Design review of an antibody Fv against an anti-sigma factor antagonist

The target was an anti-sigma factor antagonist from Actinomycetota, or possibly one domain of it.

Target sequence, whose residues appear below without a chain label: MGDGQGPAVLELEGEYDLDTVPEIDRFLRRTLGPLYHQDHLVIDLAGTTFVDSSFIAFLVRLASTLRARKRELLLVRPRGQVRKVFGIVGLANVVPVFETVEAARDSLTGGAVPVIPPAFAPAM

Starting Fv, with heavy (HC) and light (LC) chains each numbered sequentially: VH: QVQLVQSGAEVKKPGASVKVSCETSGYTSEVLIFSWVRQAPGHGLEWMGWIFPELDMRNYAQKLQGRVTMTTDTSTSTAYMELRSLRSDDTAVYYCARRDLLQPGGEYWGQGTLVTVSS VL: DIQMTQSPSSVSASVGDRVTITCRASQGIENFLAWFQHKPGKAPKLLIYAATNLGSGVPSRFSGSGSGTDFTLTISSLQPEDFATYYCQQTYDSPWTFGQGTRLEIK

Backbone model:
Amino acid sequence: MGDGQGPAVLELEGEYDLDTVPEIDRFLRRTLGPLYHQDHLVIDLAGTTFVDSSFIAFLVRLASTLRARKRELLLVRPRGQVRKVFGIVGLANVVPVFETVEAARDSLTGGAVPVIPPAFAPAM
Amino acid sequence: QVQLVQSGAEVKKPGASVKVSCETSGYTSEVLIFSWVRQAPGHGLEWMGWIFPELDMRNYAQKLQGRVTMTTDTSTSTAYMELRSLRSDDTAVYYCARRDLLQPGGEYWGQGTLVTVSS
Amino acid sequence: DIQMTQSPSSVSASVGDRVTITCRASQGIENFLAWFQHKPGKAPKLLIYAATNLGSGVPSRFSGSGSGTDFTLTISSLQPEDFATYYCQQTYDSPWTFGQGTRLEIK
Repeated sequence: MGDGQGPAVLELEGEYDLDTVPEIDRFLRRTLGPLYHQDHLVIDLAGTTFVDSSFIAFLVRLASTLRARKRELLLVRPRGQVRKVFGIVGLANVVPVFETVEAARDSLTGGAVPVIPPAFAPAM
Repeated sequence: QVQLVQSGAEVKKPGASVKVSCETSGYTSEVLIFSWVRQAPGHGLEWMGWIFPELDMRNYAQKLQGRVTMTTDTSTSTAYMELRSLRSDDTAVYYCARRDLLQPGGEYWGQGTLVTVSS
Repeated sequence: DIQMTQSPSSVSASVGDRVTITCRASQGIENFLAWFQHKPGKAPKLLIYAATNLGSGVPSRFSGSGSGTDFTLTISSLQPEDFATYYCQQTYDSPWTFGQGTRLEIK
């Protein structure tokens, strides 16, 4: 329900690495409560300027936690360095990536199907 | 040193099933993707599908939908590919491959498993 | 399905030669292109990922270039161990199709 508005959207700004990734979980717990894993989650990366492997590992772990409750992690608008890293590792094949928040929301109601963005398929 | 060791060659009759195993050594992260690729005699490589166990995700080539199942067993560090309702044109060498999502240049392949389907 | 077309189908070359193999996709795939080396009786080996990045442990004489629809694998100075069949593979859209292969032979 809250359902009818679609999932919460987390906008990430700036750089995320080993030192700053833990702040994301704290922010989610503060903003959405300690049970935020019980609903679908959209992460908007348009303002994210740098990520490393610790951020990628965090996203996979978060996706795993959500899927244990039959919920999805959806990623939107990776740009610049982030887009390149996602493409190199092939993240879009395992965590859905969309070009708009609207497309991500639509995917949850049987509307839009994730299209692998040109920059995000794995080598295999 | 990562190694992938596949099960031995198999001879099957049409209509049977085959299950090829691929045991990986050298512990790595939980973000492993396993892929299966085959090569029929005189042909090139053909992608069959992949499995990402961490997210319980699978993606199969459309032509194999309904006939293929890819699984893993974490207690034995083994990936499996089962192909059912075998036909003579399924005769091929079957390869497994493993990639760590966090180390994309490090992709390792098994030695291959010959499956022969003949009456 | 995205079709991958390699050229040439085979090439005959001598040790020390510069060898170029091309791969064309039937639609744009940006940089979602890998190159593999495959020798009879052995497992395929990743050479290049994301069109231009060298795989782990791959000699620097191998390089990849291109984006969109046209891609090139280059071996700058051919060595005896480079005689093999080479495949490109797109990973843009399922199924992740391979090219038909290019056989590199000793002249």

All structures and effects on binding described here came from computation, and none has been checked by experiment.

The first variant had glutamate in place of HC Ser35, isoleucine in place of HC Leu55 and glutamate in place of LC Gln89, and it came out far behind the starting design in the prediction. It gave no reliable model of the complex. HC Leu55, in CDR-H2, had rested against Ala63, Ser64, Arg67 and Val94, with a hydrogen bond from its backbone to Arg67. The other two residues had no consistent contact with the target. The branching of isoleucine may have fitted poorly, or the new charges may have disturbed the antibody itself, but the causes could not be separated.

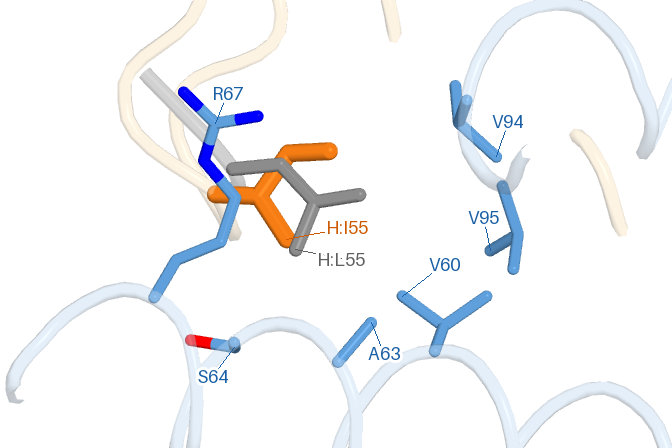
Isoleucine in place of HC Leu55 near Ala63, Ser64, Arg67 and Val94, with the old side chain gray, the new one orange and the target's residues blue. Only one of the repeated predictions is pictured each time, with dashes for its possible hydrogen bonds; a bond that most other predictions lack is treated as absent in the text.

Tryptophan in place of HC Leu101, tryptophan in place of LC Phe32 and aspartate in place of LC Tyr92 were together predicted to weaken binding greatly. The original residues had touched Val89 (HC Leu101), Gly87, Ala119 and Phe120 (LC Phe32), and Pro118 (LC Tyr92). Added bulk and a new charge may have suited these mostly nonpolar surfaces poorly, although the binding mode became too uncertain to show it.

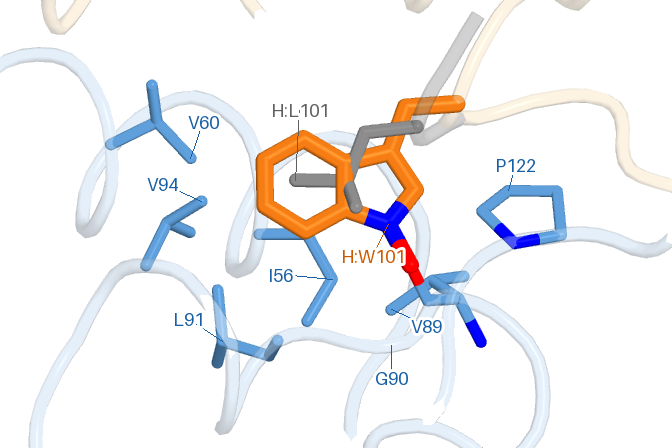
Tryptophan in place of HC Leu101, with Ile56, Val60, Val89 and Leu91 among the surrounding target residues.

Proline in place of HC Ser35, with no other change, was computed to be unfavorable. The CDR-H1 serine had made no lasting contact with the target, yet the variant could not be placed with confidence. Proline restricts the backbone and removes a hydrogen bond donor, so it may have distorted the support beneath the binding loops.

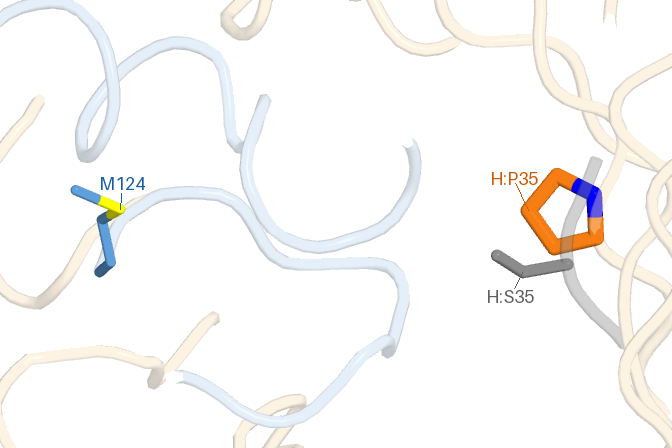
Proline in place of HC Ser35, shown with the target's Met124.

A variant with alanine in place of HC Arg99, valine in place of HC Leu102 and methionine in place of LC Tyr92 was inferior by the score. In CDR-H3, HC Arg99 had donated a hydrogen bond to the backbone of Val89, and HC Leu102 had leaned on Ile56, while LC Tyr92 had met Pro118. Alanine could not supply that bond and valine had less reach, but no dependable complex emerged to show which change mattered. The starting sequence remained the working design.

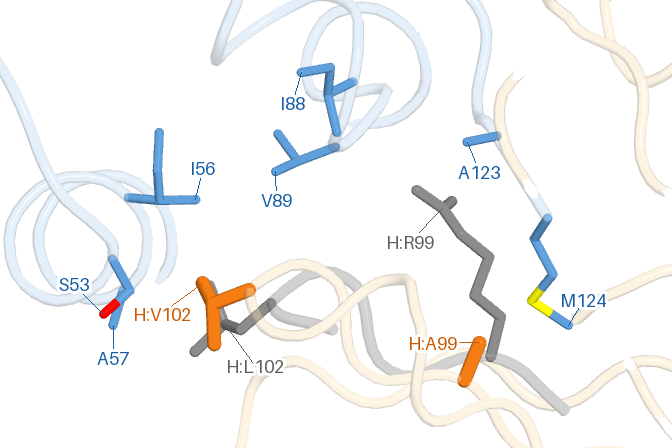
Valine in place of HC Leu102 and alanine in place of HC Arg99, near Ile56, Ala57, Ile88 and Val89.

Lysine in place of HC Met57 was predicted to strengthen binding. The methionine, in CDR-H2, had lain against Arg67 and Val94. Lysine kept both contacts and added a hydrogen bond to the backbone of Val94. That bond apparently outweighed both the like charge of nearby Arg67 and the loss of contact between HC Pro104 and Val89. Lysine can offer a methionine-like hydrocarbon stem with a donor at its tip, and this variant became the working design.

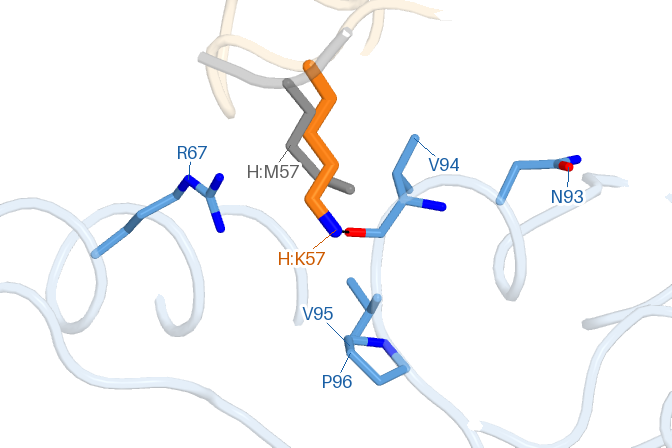
Lysine in place of HC Met57, beside Arg67, Asn93, Val94 and Pro96.

With glutamine in place of HC Glu54, the design came out behind in the prediction. The glutamate had touched Val60 and Ser64 and hydrogen-bonded to Ser64 through its side chain. Glutamine still reached Val60, but it no longer sat against Ser64 and bonded to it through the backbone instead. It may have given up a useful polar contact while offering little nonpolar surface in return.

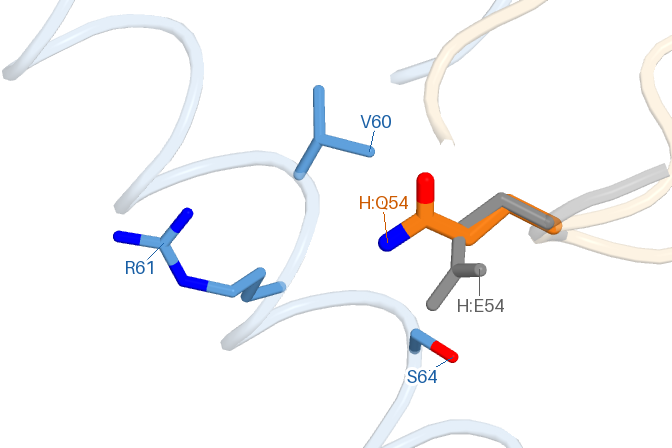
Glutamine in place of HC Glu54, near Val60, Arg61 and Ser64.

Aspartate in place of HC Leu55 was predicted to diminish binding sharply, and it left no credible bound arrangement. In the working design, the leucine had nestled among Ala63, Ser64 and Val94 while its backbone bonded to Arg67. A short, charged side chain probably could not cover this largely nonpolar patch, even with an arginine close by.

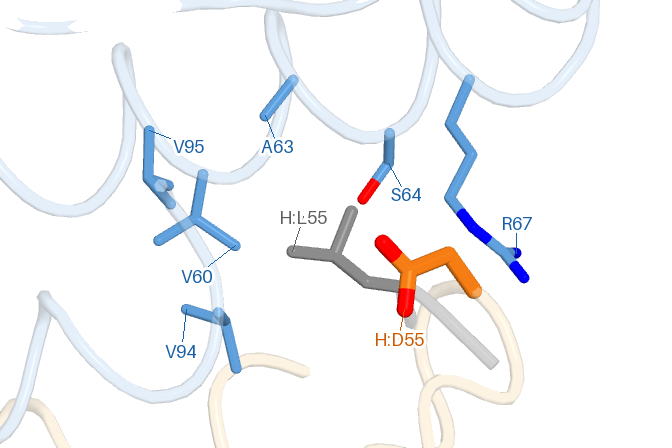
Aspartate in place of HC Leu55, among Val60, Ala63, Ser64, Arg67 and Val94.

The next variant combined tyrosine in place of HC Lys57, leucine in place of HC Pro104 and methionine in place of LC Phe32, and it was far inferior by the score. The changes removed the lysine that bonded to Val94, the CDR-H3 proline that met Ile88, and the ring that lay against Gly87 and Ala121. Losing the bond or loosening the loop could have been costly, but the modeled complex was too doubtful to assign blame.

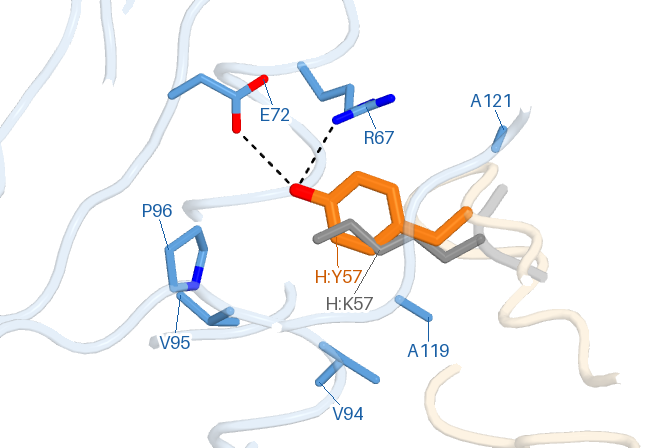
Tyrosine in place of HC Lys57, with Arg67, Glu72, Val94 and Pro96 nearby.

Glutamate in place of HC Phe52 was computed to be strongly unfavorable. This CDR-H2 ring had spanned Val60 and Val94, and without it the antibody found no well-defined position on the target. The likely reason was that valines offer a carboxylate nothing to compensate for the water it would shed on binding.

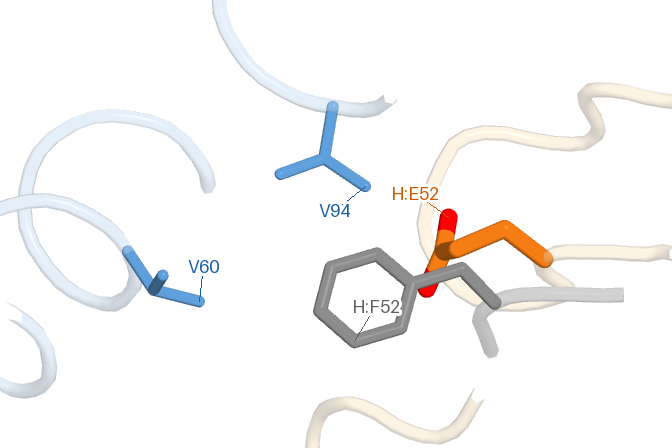
Glutamate in place of HC Phe52, next to Val60 and Val94.

Glutamine in place of LC Phe32 was predicted to boost binding greatly. The CDR-L1 phenylalanine had pressed against Gly87 and Ala121, whereas glutamine only grazed Gly87, Gly90 and Asn93. The antibody also shifted on the target, bringing LC Ala50 against Ile88. Such light contacts did not account for so large a gain, although removing the rigid ring may have let the whole Fv settle better. The change was carried into the working design.

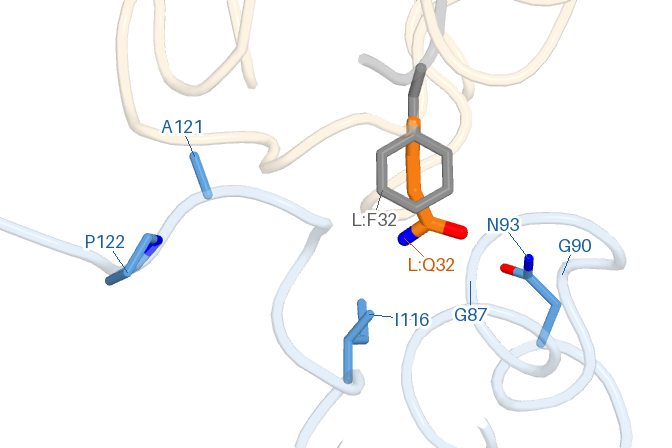
Glutamine in place of LC Phe32, near Gly87, Gly90, Asn93 and Ala121.

Alanine in place of HC Lys57 was predicted to weaken binding. The contact with Arg67 and the bond to the Val94 backbone disappeared, leaving alanine touching only Phe120. HC Trp50 also parted from Asn93, and HC Leu55 no longer lay against Arg67. Removing the like charge did not make up for these losses, which supported the idea that the lysine's reach and hydrogen bond were useful.

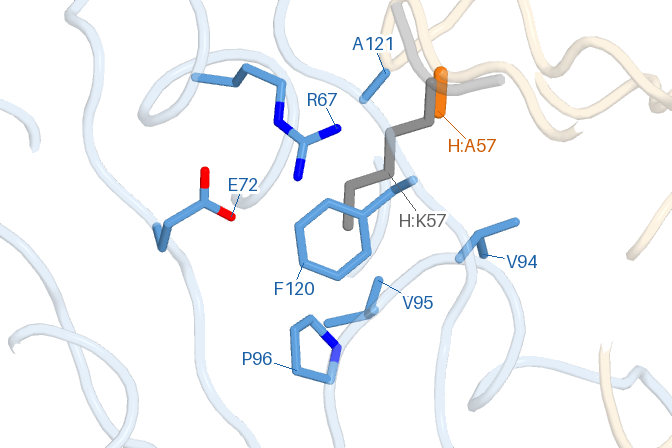
Alanine in place of HC Lys57, shown with Arg67, Val94, Pro96 and Phe120.

Tyrosine in place of HC Leu102 came out far behind in the prediction. It met Ile56 and Ala57 just as the leucine had, and the differences appeared elsewhere. HC Val31 and HC Phe52 both lost Val60, and HC Leu55 no longer rested on Arg67. The larger ring may have propped the heavy chain away from the helix, preserving its own contacts at the expense of others.

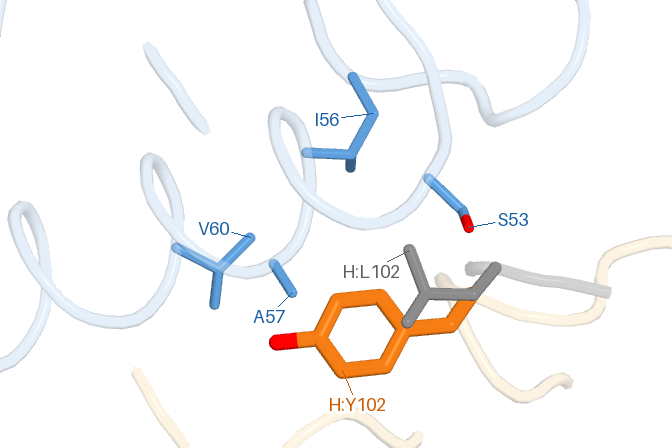
Tyrosine in place of HC Leu102, facing Ser53, Ile56, Ala57 and Val60.

Phenylalanine in place of HC Val31, isoleucine in place of HC Glu54 and histidine in place of LC Asn53 together came out ahead in the prediction. In CDR-H1, the valine had reached only Val60, while phenylalanine covered Ala57, Val60 and Arg61. HC Ile54 traded the glutamate's side-chain bond to Ser64 for a backbone bond and contact with Val60. LC His53, in CDR-L2, reached Ile88, where the asparagine had made no stable contact.

Elsewhere, HC Glu30 formed a salt bridge with Arg61, HC Leu55 gained Val60 and LC Gln32 bonded to the backbone of Gly87, although HC Trp50 lost Asn93. Broader coverage of the helix was a plausible explanation, but no single change could be credited. HC Ile54 made the same contacts as the earlier glutamine, so either its nonpolar side chain suited Val60 better or the other changes carried it. All three entered the working design.

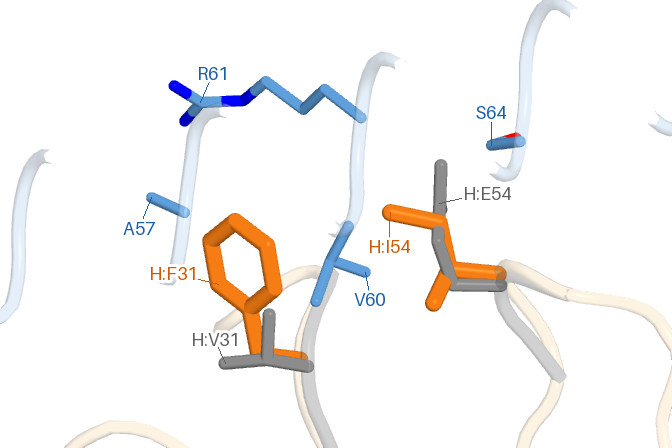
Isoleucine in place of HC Glu54 and phenylalanine in place of HC Val31, along Ala57, Val60, Arg61 and Ser64.

Methionine in place of HC Phe31 left predicted binding essentially unchanged. It covered Ala57, Val60 and Arg61 just as the ring had, suggesting that a long nonpolar side chain could serve as well as an aromatic one. The working design kept phenylalanine.

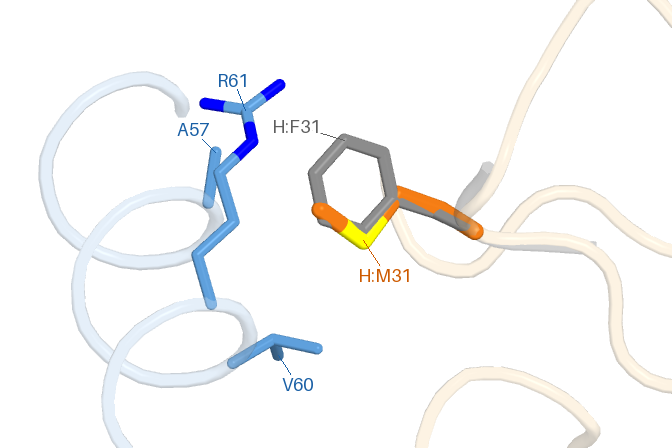
Methionine in place of HC Phe31, beside Ala57, Val60 and Arg61.

Asparagine in place of HC Ile33 was computed to be highly unfavorable. The CDR-H1 isoleucine had only brushed Val94, and asparagine made no persistent contact. The antibody shifted, and LC Gln32 lost its bond to Gly87. The slight direct contact hardly explained the size of the effect, so the isoleucine may have helped hold the neighboring loops in position.

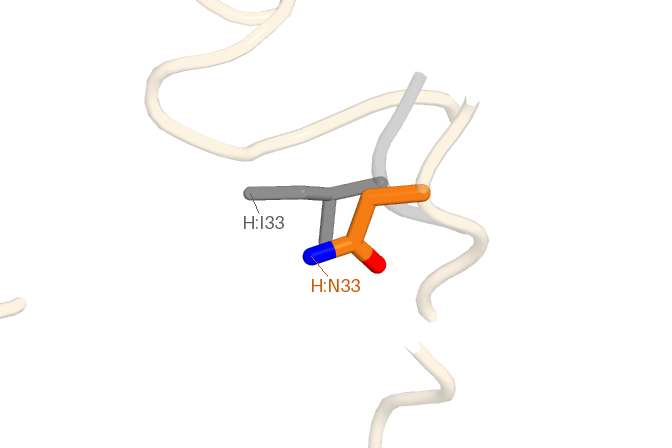
Asparagine in place of HC Ile33, with the old binder overlaid on the new pose and no target residue near enough to draw.

The best design overall carried HC Phe31, HC Ile54, HC Lys57, LC Gln32 and LC His53. It came out far ahead of the start in the prediction, and its interface was modeled with confidence.

Final sequence: VH: QVQLVQSGAEVKKPGASVKVSCETSGYTSEFLIFSWVRQAPGHGLEWMGWIFPILDKRNYAQKLQGRVTMTTDTSTSTAYMELRSLRSDDTAVYYCARRDLLQPGGEYWGQGTLVTVSS VL: DIQMTQSPSSVSASVGDRVTITCRASQGIENQLAWFQHKPGKAPKLLIYAATHLGSGVPSRFSGSGSGTDFTLTISSLQPEDFATYYCQQTYDSPWTFGQGTRLEIK

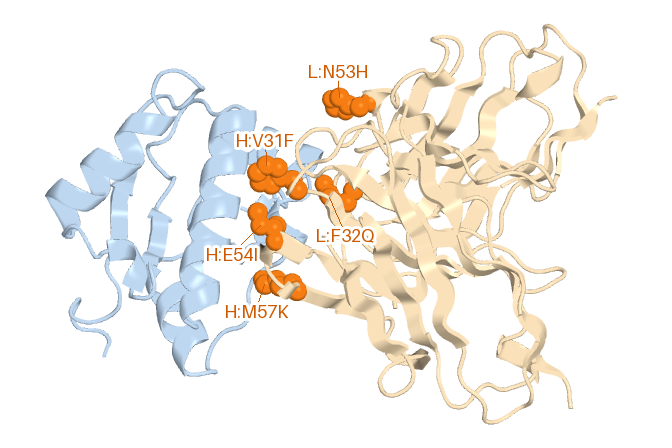
The whole final complex, with the target pale blue, the binder pale orange and the side chains that differ from the start as orange spheres.

The predictions favored nonpolar coverage of the helical surface from Ile56 to Ser64 and of Val94. That meant phenylalanine at HC 52, leucine at HC 55 and HC 102, and phenylalanine or methionine at HC 31, with isoleucine at HC 33 in apparent support. At Ile88 and Val89, the final model used HC Leu101, HC Pro104, LC Tyr49, LC Ala50 and LC His53, though none was tested alone.

Among polar residues, the predictions favored lysine at HC 57 and glutamine at LC 32, which in the final model bonded to the target backbone at Val94 and Gly87. HC Arg99 did the same at Val89, and salt bridges joined HC Glu30 to Arg61 and LC Glu30 to Arg83. The predictions argued against acidic residues at HC 52 and HC 55, tyrosine at HC 102, alanine at HC 57, glutamine at HC 54 and phenylalanine at LC 32. They also disfavored asparagine at HC 33 and proline at HC 35, so positions with little target contact should not be assumed free to change.